The target is the bacterial ribosomal silencing factor RsfS: MEGAILARRIVDLLADRQAEDILLLDIGKVTLFADYFVIASAETTRQMRALCDALDSELAKDGITPYGREGEPDSGWILLDLGDVIVHIFAPDERNFYDLEGLYRAATPVVRIQ

The starting antibody Fv, numbered sequentially along each chain: VH: DVQLQESGPSLVKPSQTLSLTCSVTGDFIILNVWSWIRKFPGNRLEYMGYVYWYGSTYYNPSLKSRISITRDTSKNQYYLDLNSVTTEDTATYYCANLDQGYWGQGTLVTVSA VL: DIVLTQSPATLSVTPGNSVSLSCRASQSIDDDLHWYQQKSHESPRLLIKFASTRESGIPSRFSGSGSGTDFTLSINSVETEDFGMYFCQQVKGKTLTFGGGTKLEIK

Predicted complex (target, then binder):
Amino acid sequence: MEGAILARRIVDLLADRQAEDILLLDIGKVTLFADYFVIASAETTRQMRALCDALDSELAKDGITPYGREGEPDSGWILLDLGDVIVHIFAPDERNFYDLEGLYRAATPVVRIQ
Amino acid sequence: DVQLQESGPSLVKPSQTLSLTCSVTGDFIILNVWSWIRKFPGNRLEYMGYVYWYGSTYYNPSLKSRISITRDTSKNQYYLDLNSVTTEDTATYYCANLDQGYWGQGTLVTVSA
Amino acid sequence: DIVLTQSPATLSVTPGNSVSLSCRASQSIDDDLHWYQQKSHESPRLLIKFASTRESGIPSRFSGSGSGTDFTLSINSVETEDFGMYFCQQVKGKTLTFGGGTKLEIK
């Protein structure tokens, strides 16, 4: 699946599962190591776990196995490496604290939901 | 602003392990990909490897039996271990964030008996 | 590995004149080429990303061009602070590689 198509599918999956403040960034000219970030918020540990489970299930149906992952739902930050697409799910406080969007301010926003 | 600083011994004996530390300020190492690069006498640059923001690594195949890159996110540091060094490993070693163009000042490591 | 060949190995120039530095890749790397400057006793400094995008803070006299296998760094009206080593770096492959460098020196 092409990276842009995969990134938009991840945005749709997260939106369908009520993730908040979803941002798709084109980072291909900002980092050597991926083409897109998908960034979203989950209000609770339970919601974060549910989002991760939903992503795993839906990606498995497409035959997509992550290259790597980091973090746990109760840590407030989950990273999922899908190759060209990196998914970041944050608790709101952690999202503001780390300010990943500010770090990658040279990136091009493609989609913003909520 | 982001600053990187290499530290470690300047002299290592052949067959030993060269161990270096990169200390990072102004950025959280978990948010980026971090590299080690070395410059040999004669100005040749060699990319050694990197650690991803999720902790996995990629190593230059020419080094992969001898190199280890690790990190400690609580100290905001990442590390280079190069095993079984020879005099041909004498070089200036740099830690770097290649995406944003931040490099440490470099540290010369001499491998000599 | 993708081999980068830089030419010339040394380029002597009088300040005020313009120069071009060449980098050739052993296979197509699209625009996935960066240019670095390294002066004596300093760390490499990123000048140009992706063949032609100048980094913030880099003087406009520096420009990059090319795609595929042939790339050029141009310096219009060389200044005394420009003397030093210049390296190209390919970022297409997983194993990043550097060219052998071009030394820019005063004539």

The site spans a loop from G28 to A34, a sheet bearing W77, L79, D81, H88 and F90, and a helical stretch with Y98, L100 and L103, followed by Y104. Antibody residues are always marked heavy-chain or light-chain; unmarked residues are the target's. All structures and binding outcomes here are predictions, untested by experiment.

## Mutant 1

The edits are heavy-chain L to F at position 31 and Q to W at 100, and light-chain S to D at 52. The leucine lies against W77, Y98 and L103, the glutamine grazes L103, and the serine has no lasting contact.

Predicted binding is stronger, so this becomes the incumbent. The phenylalanine reaches W77, H88, F90, Y98 and L100, keeping a backbone hydrogen bond to Y104. The tryptophan meets V30 and Y104, while the aspartate finds no partner. Added hydrophobic burial probably helps, though the credit cannot be divided.

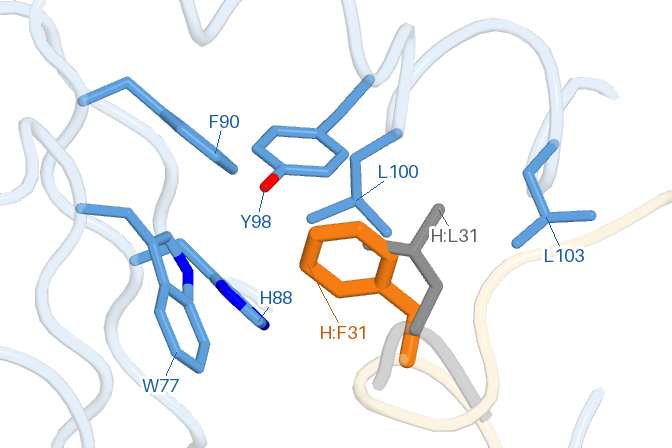
Heavy-chain L to F at 31 among W77, H88, F90 and Y98, with the old side chain gray, the new orange and the target blue. These views use one predicted model apiece and draw its polar contacts as dashes; the text counts only contacts that most of the models share.

## Mutant 2

Heavy-chain F to W at position 31 and Y to H at 52 accompany light-chain D to L at 31. The phenylalanine occupies the W77 pocket, the tyrosine brushes F33, and the aspartate forms a salt bridge with K29.

This mutant is less likely to bind, by the model, and cannot be placed reliably. Crowding the pocket or losing the charge pair could each be responsible.

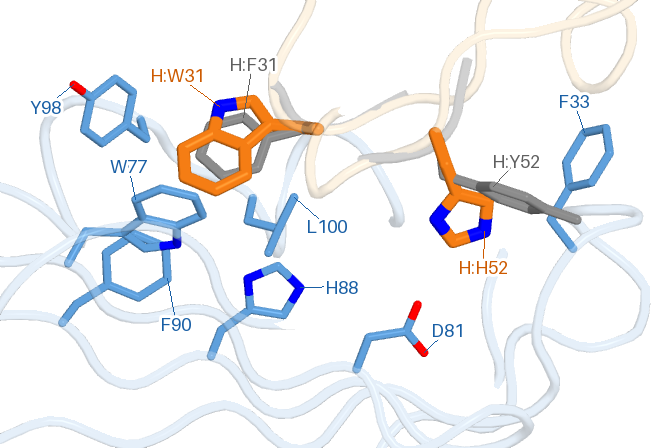
Heavy-chain F to W at 31 and Y to H at 52, with F33, W77 and F90.

## Mutant 3

Three heavy-chain rings go: F to S at position 28, F to G at 31 and Y to S at 54. The first touches F97 and Y98, the second fills the W77 pocket, and the third covers Y67, G68 and L79 while hydrogen-bonding to D81.

Predicted binding is far weaker, and the binding geometry is uncertain. Stripping so much aromatic surface plausibly leaves too little to bury.

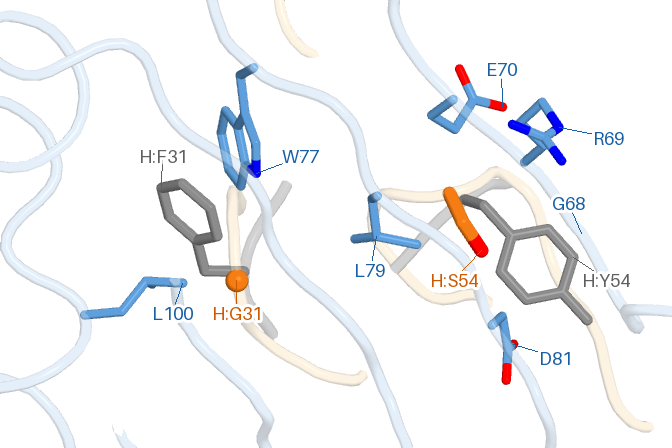
Heavy-chain F to G at 31 and Y to S at 54, with W77, L79 and D81.

## Mutant 4

The only edit is heavy-chain Y to H at position 50, where the tyrosine rests against F33.

The model rates binding less likely. Histidine still touches F33, but nearby contacts shuffle, with heavy-chain W53 leaving F33 for W77. A smaller, more polar ring may support the exposed F33 less well.

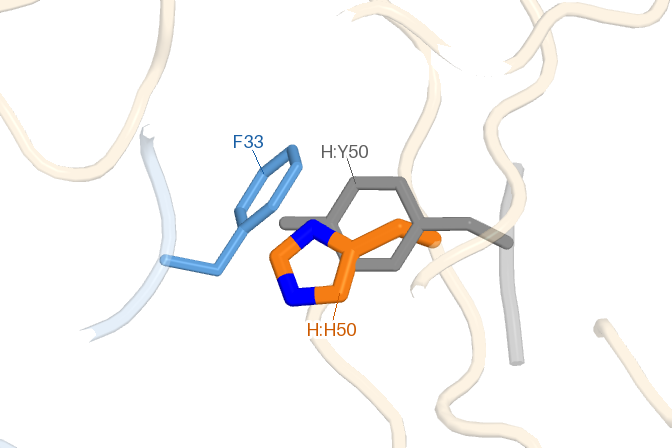
Heavy-chain Y to H at 50, beside F33.

## Mutant 5

The heavy chain takes V to K at position 33 and D to V at 99. The valine contacts F33, as does the aspartate, which also hydrogen-bonds to T31 and the L32 backbone.

Predicted binding falls sharply, with no dependable placement. Valine cannot make the aspartate's side-chain hydrogen bonds, and lysine brings charge beside a hydrophobic ring; either could unseat the loop.

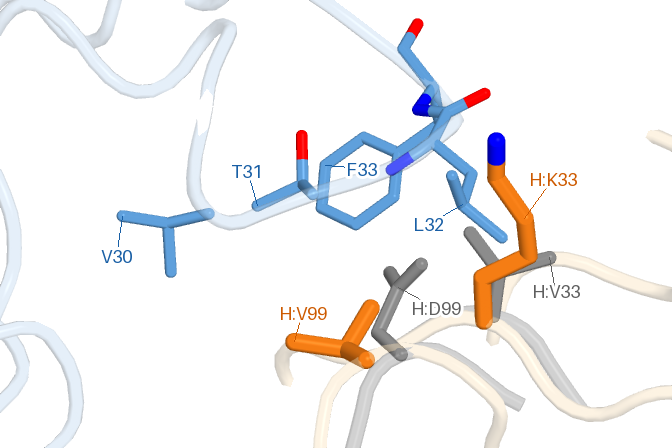
Heavy-chain D to V at 99 and V to K at 33, with T31, L32 and F33.

## Mutant 6

Heavy-chain Y to S at position 52 removes a ring that only skims F33.

Predicted binding is essentially unchanged, and the incumbent stays. Serine makes no persistent contact, and heavy-chain I30 loses W77. The tyrosine apparently contributes little in this setting.

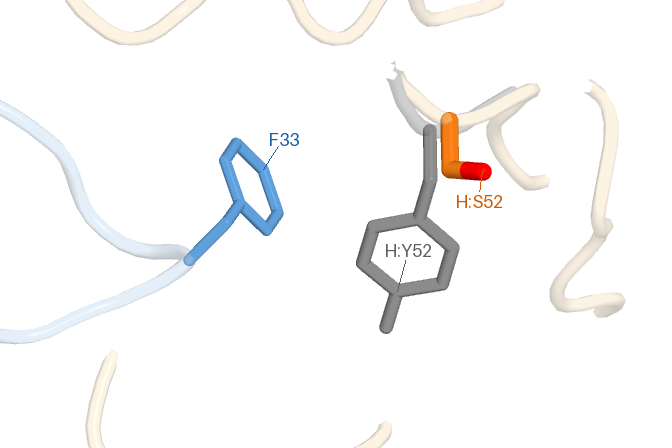
Heavy-chain Y to S at 52, near F33.

## Mutant 7

The heavy-chain edits are F to S at position 28, I to L at 30 and Y to S at 54. The phenylalanine touches F97 and Y98, the isoleucine W77 and Y98, and the tyrosine the sheet around D81.

The model finds this more likely to bind, making it the incumbent. Heavy-chain S28 makes no regular contact, heavy-chain L30 retains W77, and heavy-chain S54 keeps the hydrogen bond to D81. Heavy-chain Y52 now reaches D81 and hydrogen-bonds to the backbones of F33 and G83, perhaps because its loop can settle closer. Mutant 3 shared both serines, which points to the glycine as its likely problem.

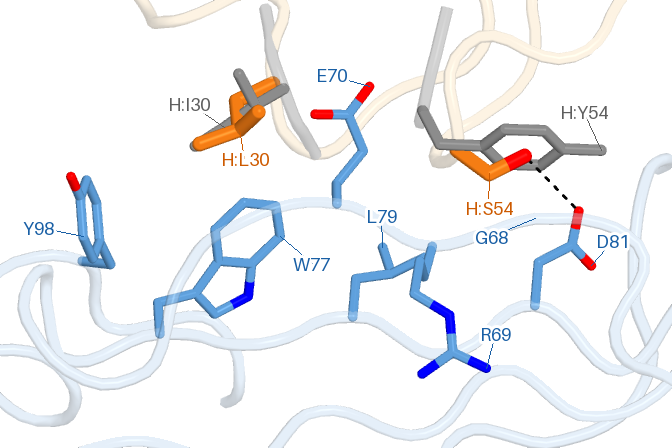
Heavy-chain Y to S at 54 and I to L at 30, with G68, W77 and D81.

## Mutant 8

Heavy-chain Y to F at position 52 deletes the hydroxyl from a residue that contacts F33, D81 and I86 and makes those two backbone hydrogen bonds.

Predicted binding is much weaker. The ring keeps its neighbours, but both bonds vanish, as does one from heavy-chain W53 to Y104. A ring pressed against these polar groups seems costly without a hydroxyl to satisfy them.

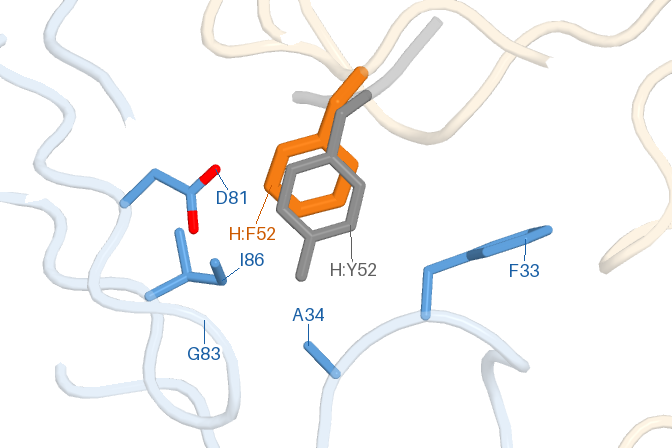
Heavy-chain Y to F at 52, with F33, D81, G83 and I86.

## Mutant 9

Heavy-chain G to V at position 55 joins light-chain H to K at 34 and L to I at 96. The glycine is just within reach of E70, the histidine contacts L32, and the leucine contacts F33.

Binding is far less likely, by the model, which settles on no clear arrangement. Valine might strain a turn that suits glycine, or lysine might bury a charge against L32.

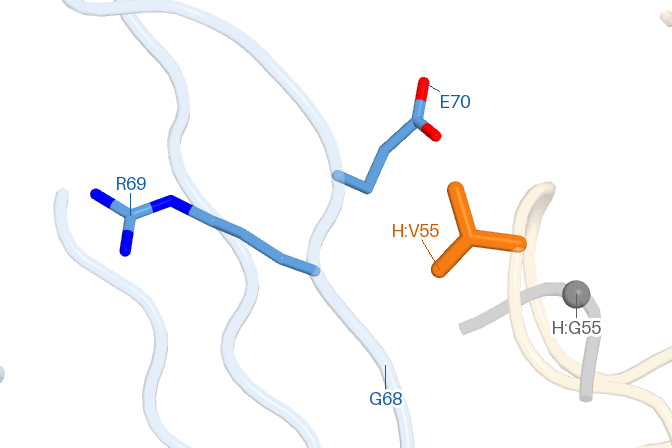
Heavy-chain G to V at 55, near G68, R69 and E70.

## Mutant 10

Heavy-chain F to W at position 31 comes alone this time, replacing the ring surrounded by W77, H88, F90, Y98 and L100.

Predicted binding weakens greatly. Tryptophan keeps most of these contacts and the backbone bond to Y104, but loses H88. The bulkier indole probably cannot seat as deeply.

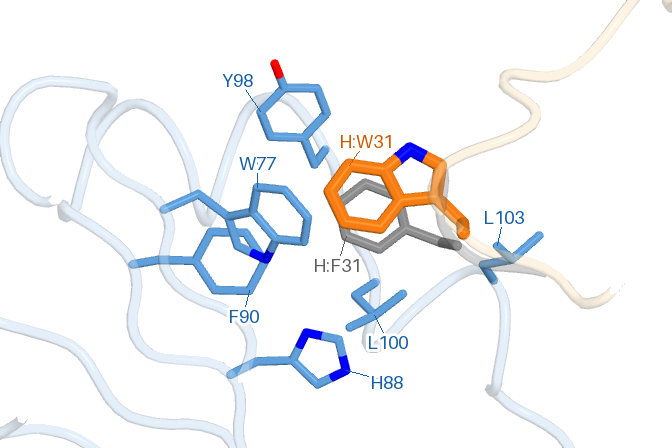
Heavy-chain F to W at 31, among W77, H88, F90 and Y98.

## Mutant 11

The heavy chain receives V to D at position 33, Y to Q at 52 and L to E at 98. The valine and tyrosine both contact F33, the latter also bonding to the target backbone, and the leucine lightly touches L32.

This one is much less likely to bind, by the model, and its position is unresolved. Two new carboxylates beside hydrophobic L32 and F33 would be expensive to bury, though the glutamine may also matter.

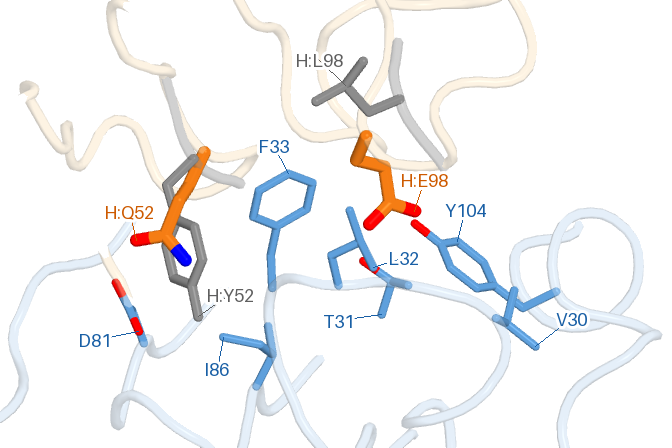
Heavy-chain Y to Q at 52 and L to E at 98, laid onto the incumbent's pose near L32, F33 and D81.

## Mutant 12

Heavy-chain Y to S at position 52 returns, now replacing a tyrosine that lies against F33, D81 and I86 with its two backbone hydrogen bonds.

Predicted binding strengthens, and the mutant takes over as incumbent. The serine only grazes D81, but heavy-chain S56 gains a hydrogen bond to it. Unlike phenylalanine, serine leaves no unsatisfied ring, and it may let small hydroxyls gather around the carboxylate. The same edit was neutral in mutant 6, so its value appears to depend on its neighbours.

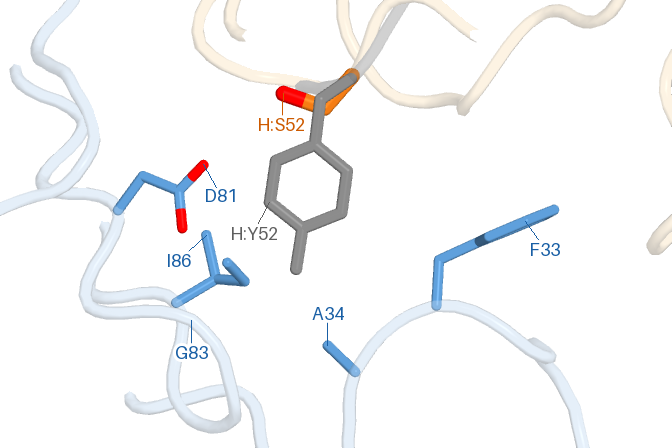
Heavy-chain Y to S at 52, with F33, D81 and G83.

## Mutant 13

Heavy-chain F to Y at position 31 and S to V at 54 come with light-chain D to K at 31. The old residues respectively fill the W77 pocket, hydrogen-bond to D81 and pair with K29.

The result is far weaker predicted binding. Tyrosine touches L103 but loses H88, F90 and L100, suggesting that its hydroxyl fits poorly inside. Valine touches more of the sheet but cannot bond to D81, and lysine forfeits the salt bridge. All three may contribute.

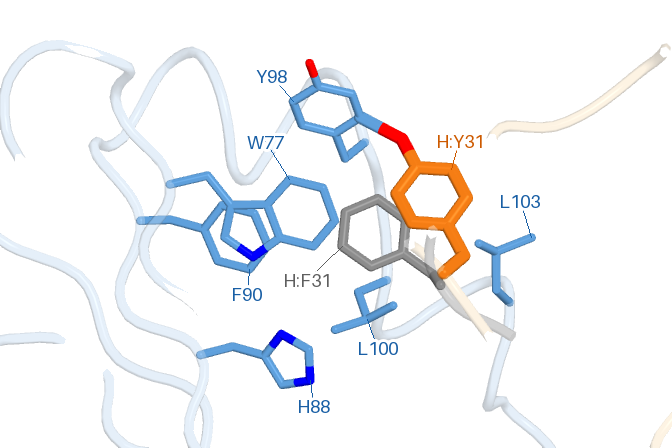
Heavy-chain F to Y at 31, with W77, H88, F90 and L103.

## Mutant 14

Heavy-chain F to Y at position 31 is combined with light-chain F to V at 50 and L to T at 96. The first residue sits in the W77 pocket, the second lies along K29, and the third brushes L32.

By the model, binding becomes far less likely, with no trustworthy structure. The tyrosine is again suspect, but so is the lost hydrophobic cover over the target loop.

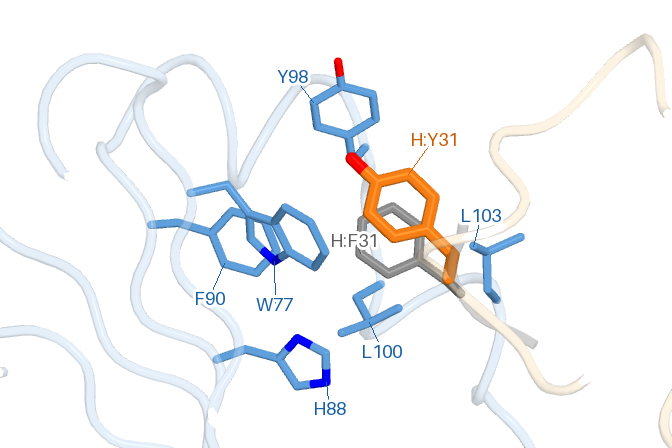
Heavy-chain F to Y at 31, with W77, F90 and Y98.

## Mutant 15

The edits are heavy-chain N to Q at position 32 and light-chain V to S at 91. The asparagine skims L103 and Y104, and the valine contacts L32.

Predicted binding is stronger, giving a new incumbent. Glutamine rests against L103, and serine still touches L32. Heavy-chain L98 and light-chain H34 also close on L32, and light-chain K49 hydrogen-bonds to the V30 backbone, although heavy-chain L30 loses W77. Glutamine's extra reach may help, or the smaller serine may let the target loop sink further in.

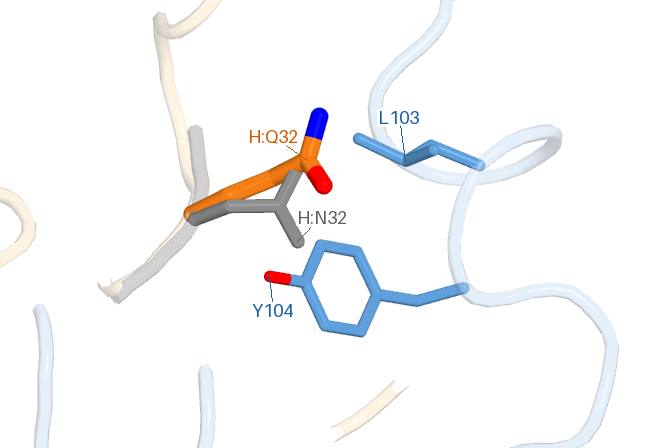
Heavy-chain N to Q at 32, beside L103 and Y104.

## Mutant 16

Heavy-chain D to W at position 99 arrives with light-chain S to P at 91 and L to H at 96. The aspartate hydrogen-bonds to T31 and the L32 backbone, the serine touches L32, and the leucine touches F33.

Predicted binding drops steeply, and no convincing complex emerges. All three edits alter the cradle for the target loop, and the lost aspartate bonds are one plausible cause.

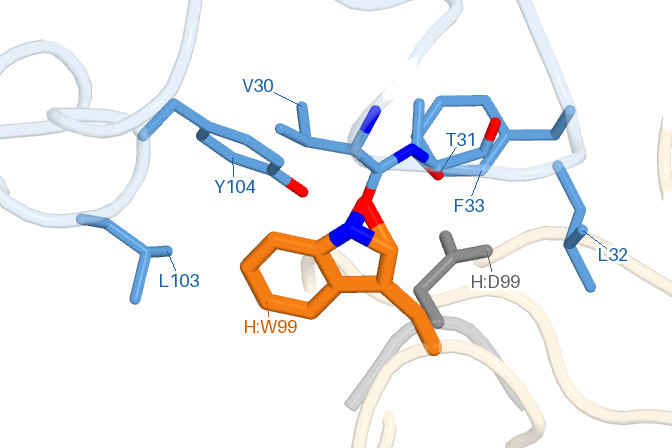
Heavy-chain D to W at 99, with T31, L32 and F33.

## What RsfS wants

The best design is mutant 15, which also carries the edits of mutants 1, 7 and 12: VH: DVQLQESGPSLVKPSQTLSLTCSVTGDSILFQVWSWIRKFPGNRLEYMGYVSWSGSTYYNPSLKSRISITRDTSKNQYYLDLNSVTTEDTATYYCANLDWGYWGQGTLVTVSA VL: DIVLTQSPATLSVTPGNSVSLSCRASQSIDDDLHWYQQKSHESPRLLIKFADTRESGIPSRFSGSGSGTDFTLSINSVETEDFGMYFCQQSKGKTLTFGGGTKLEIK

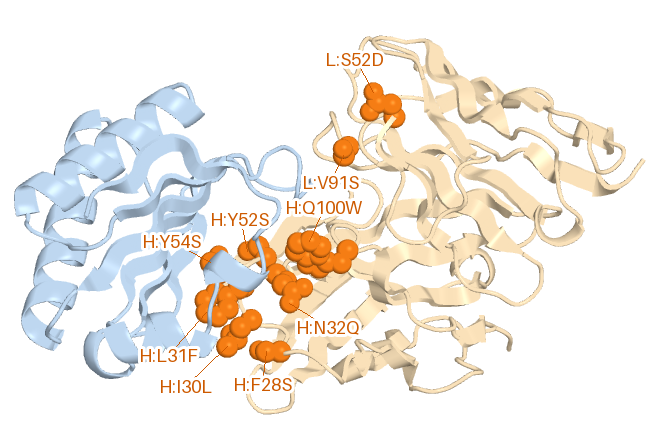
The final complex, with the target pale blue, the antibody pale orange and side chains changed from the start as orange spheres.

Its predicted binding is far stronger than the start's, and the modelled interface is confident.

The predictions favor phenylalanine at heavy-chain 31, in the pocket of W77, H88, F90, Y98 and L100. Tryptophan fits worse, and every mutant with tyrosine or glycine there fares poorly. Heavy-chain W53 spans F33, L79 and I86 and bonds to Y104, while heavy-chain Q32 and W100 cover L103 and Y104.

Around D81 they favor small hydroxyls: serines at heavy-chain 54 and 56 to bond with it, and another at 52, where phenylalanine should be avoided.

For L32 and F33, they favor a largely hydrophobic cradle of heavy-chain V33, Y50 and L98 with light-chain H34, F50 and L96. Heavy-chain D99 supplies hydrogen bonds to this loop, and light-chain D31 pairs with K29. Mutants that replace either aspartate or add charge to the cradle all have weaker predicted binding, though those edits never come alone.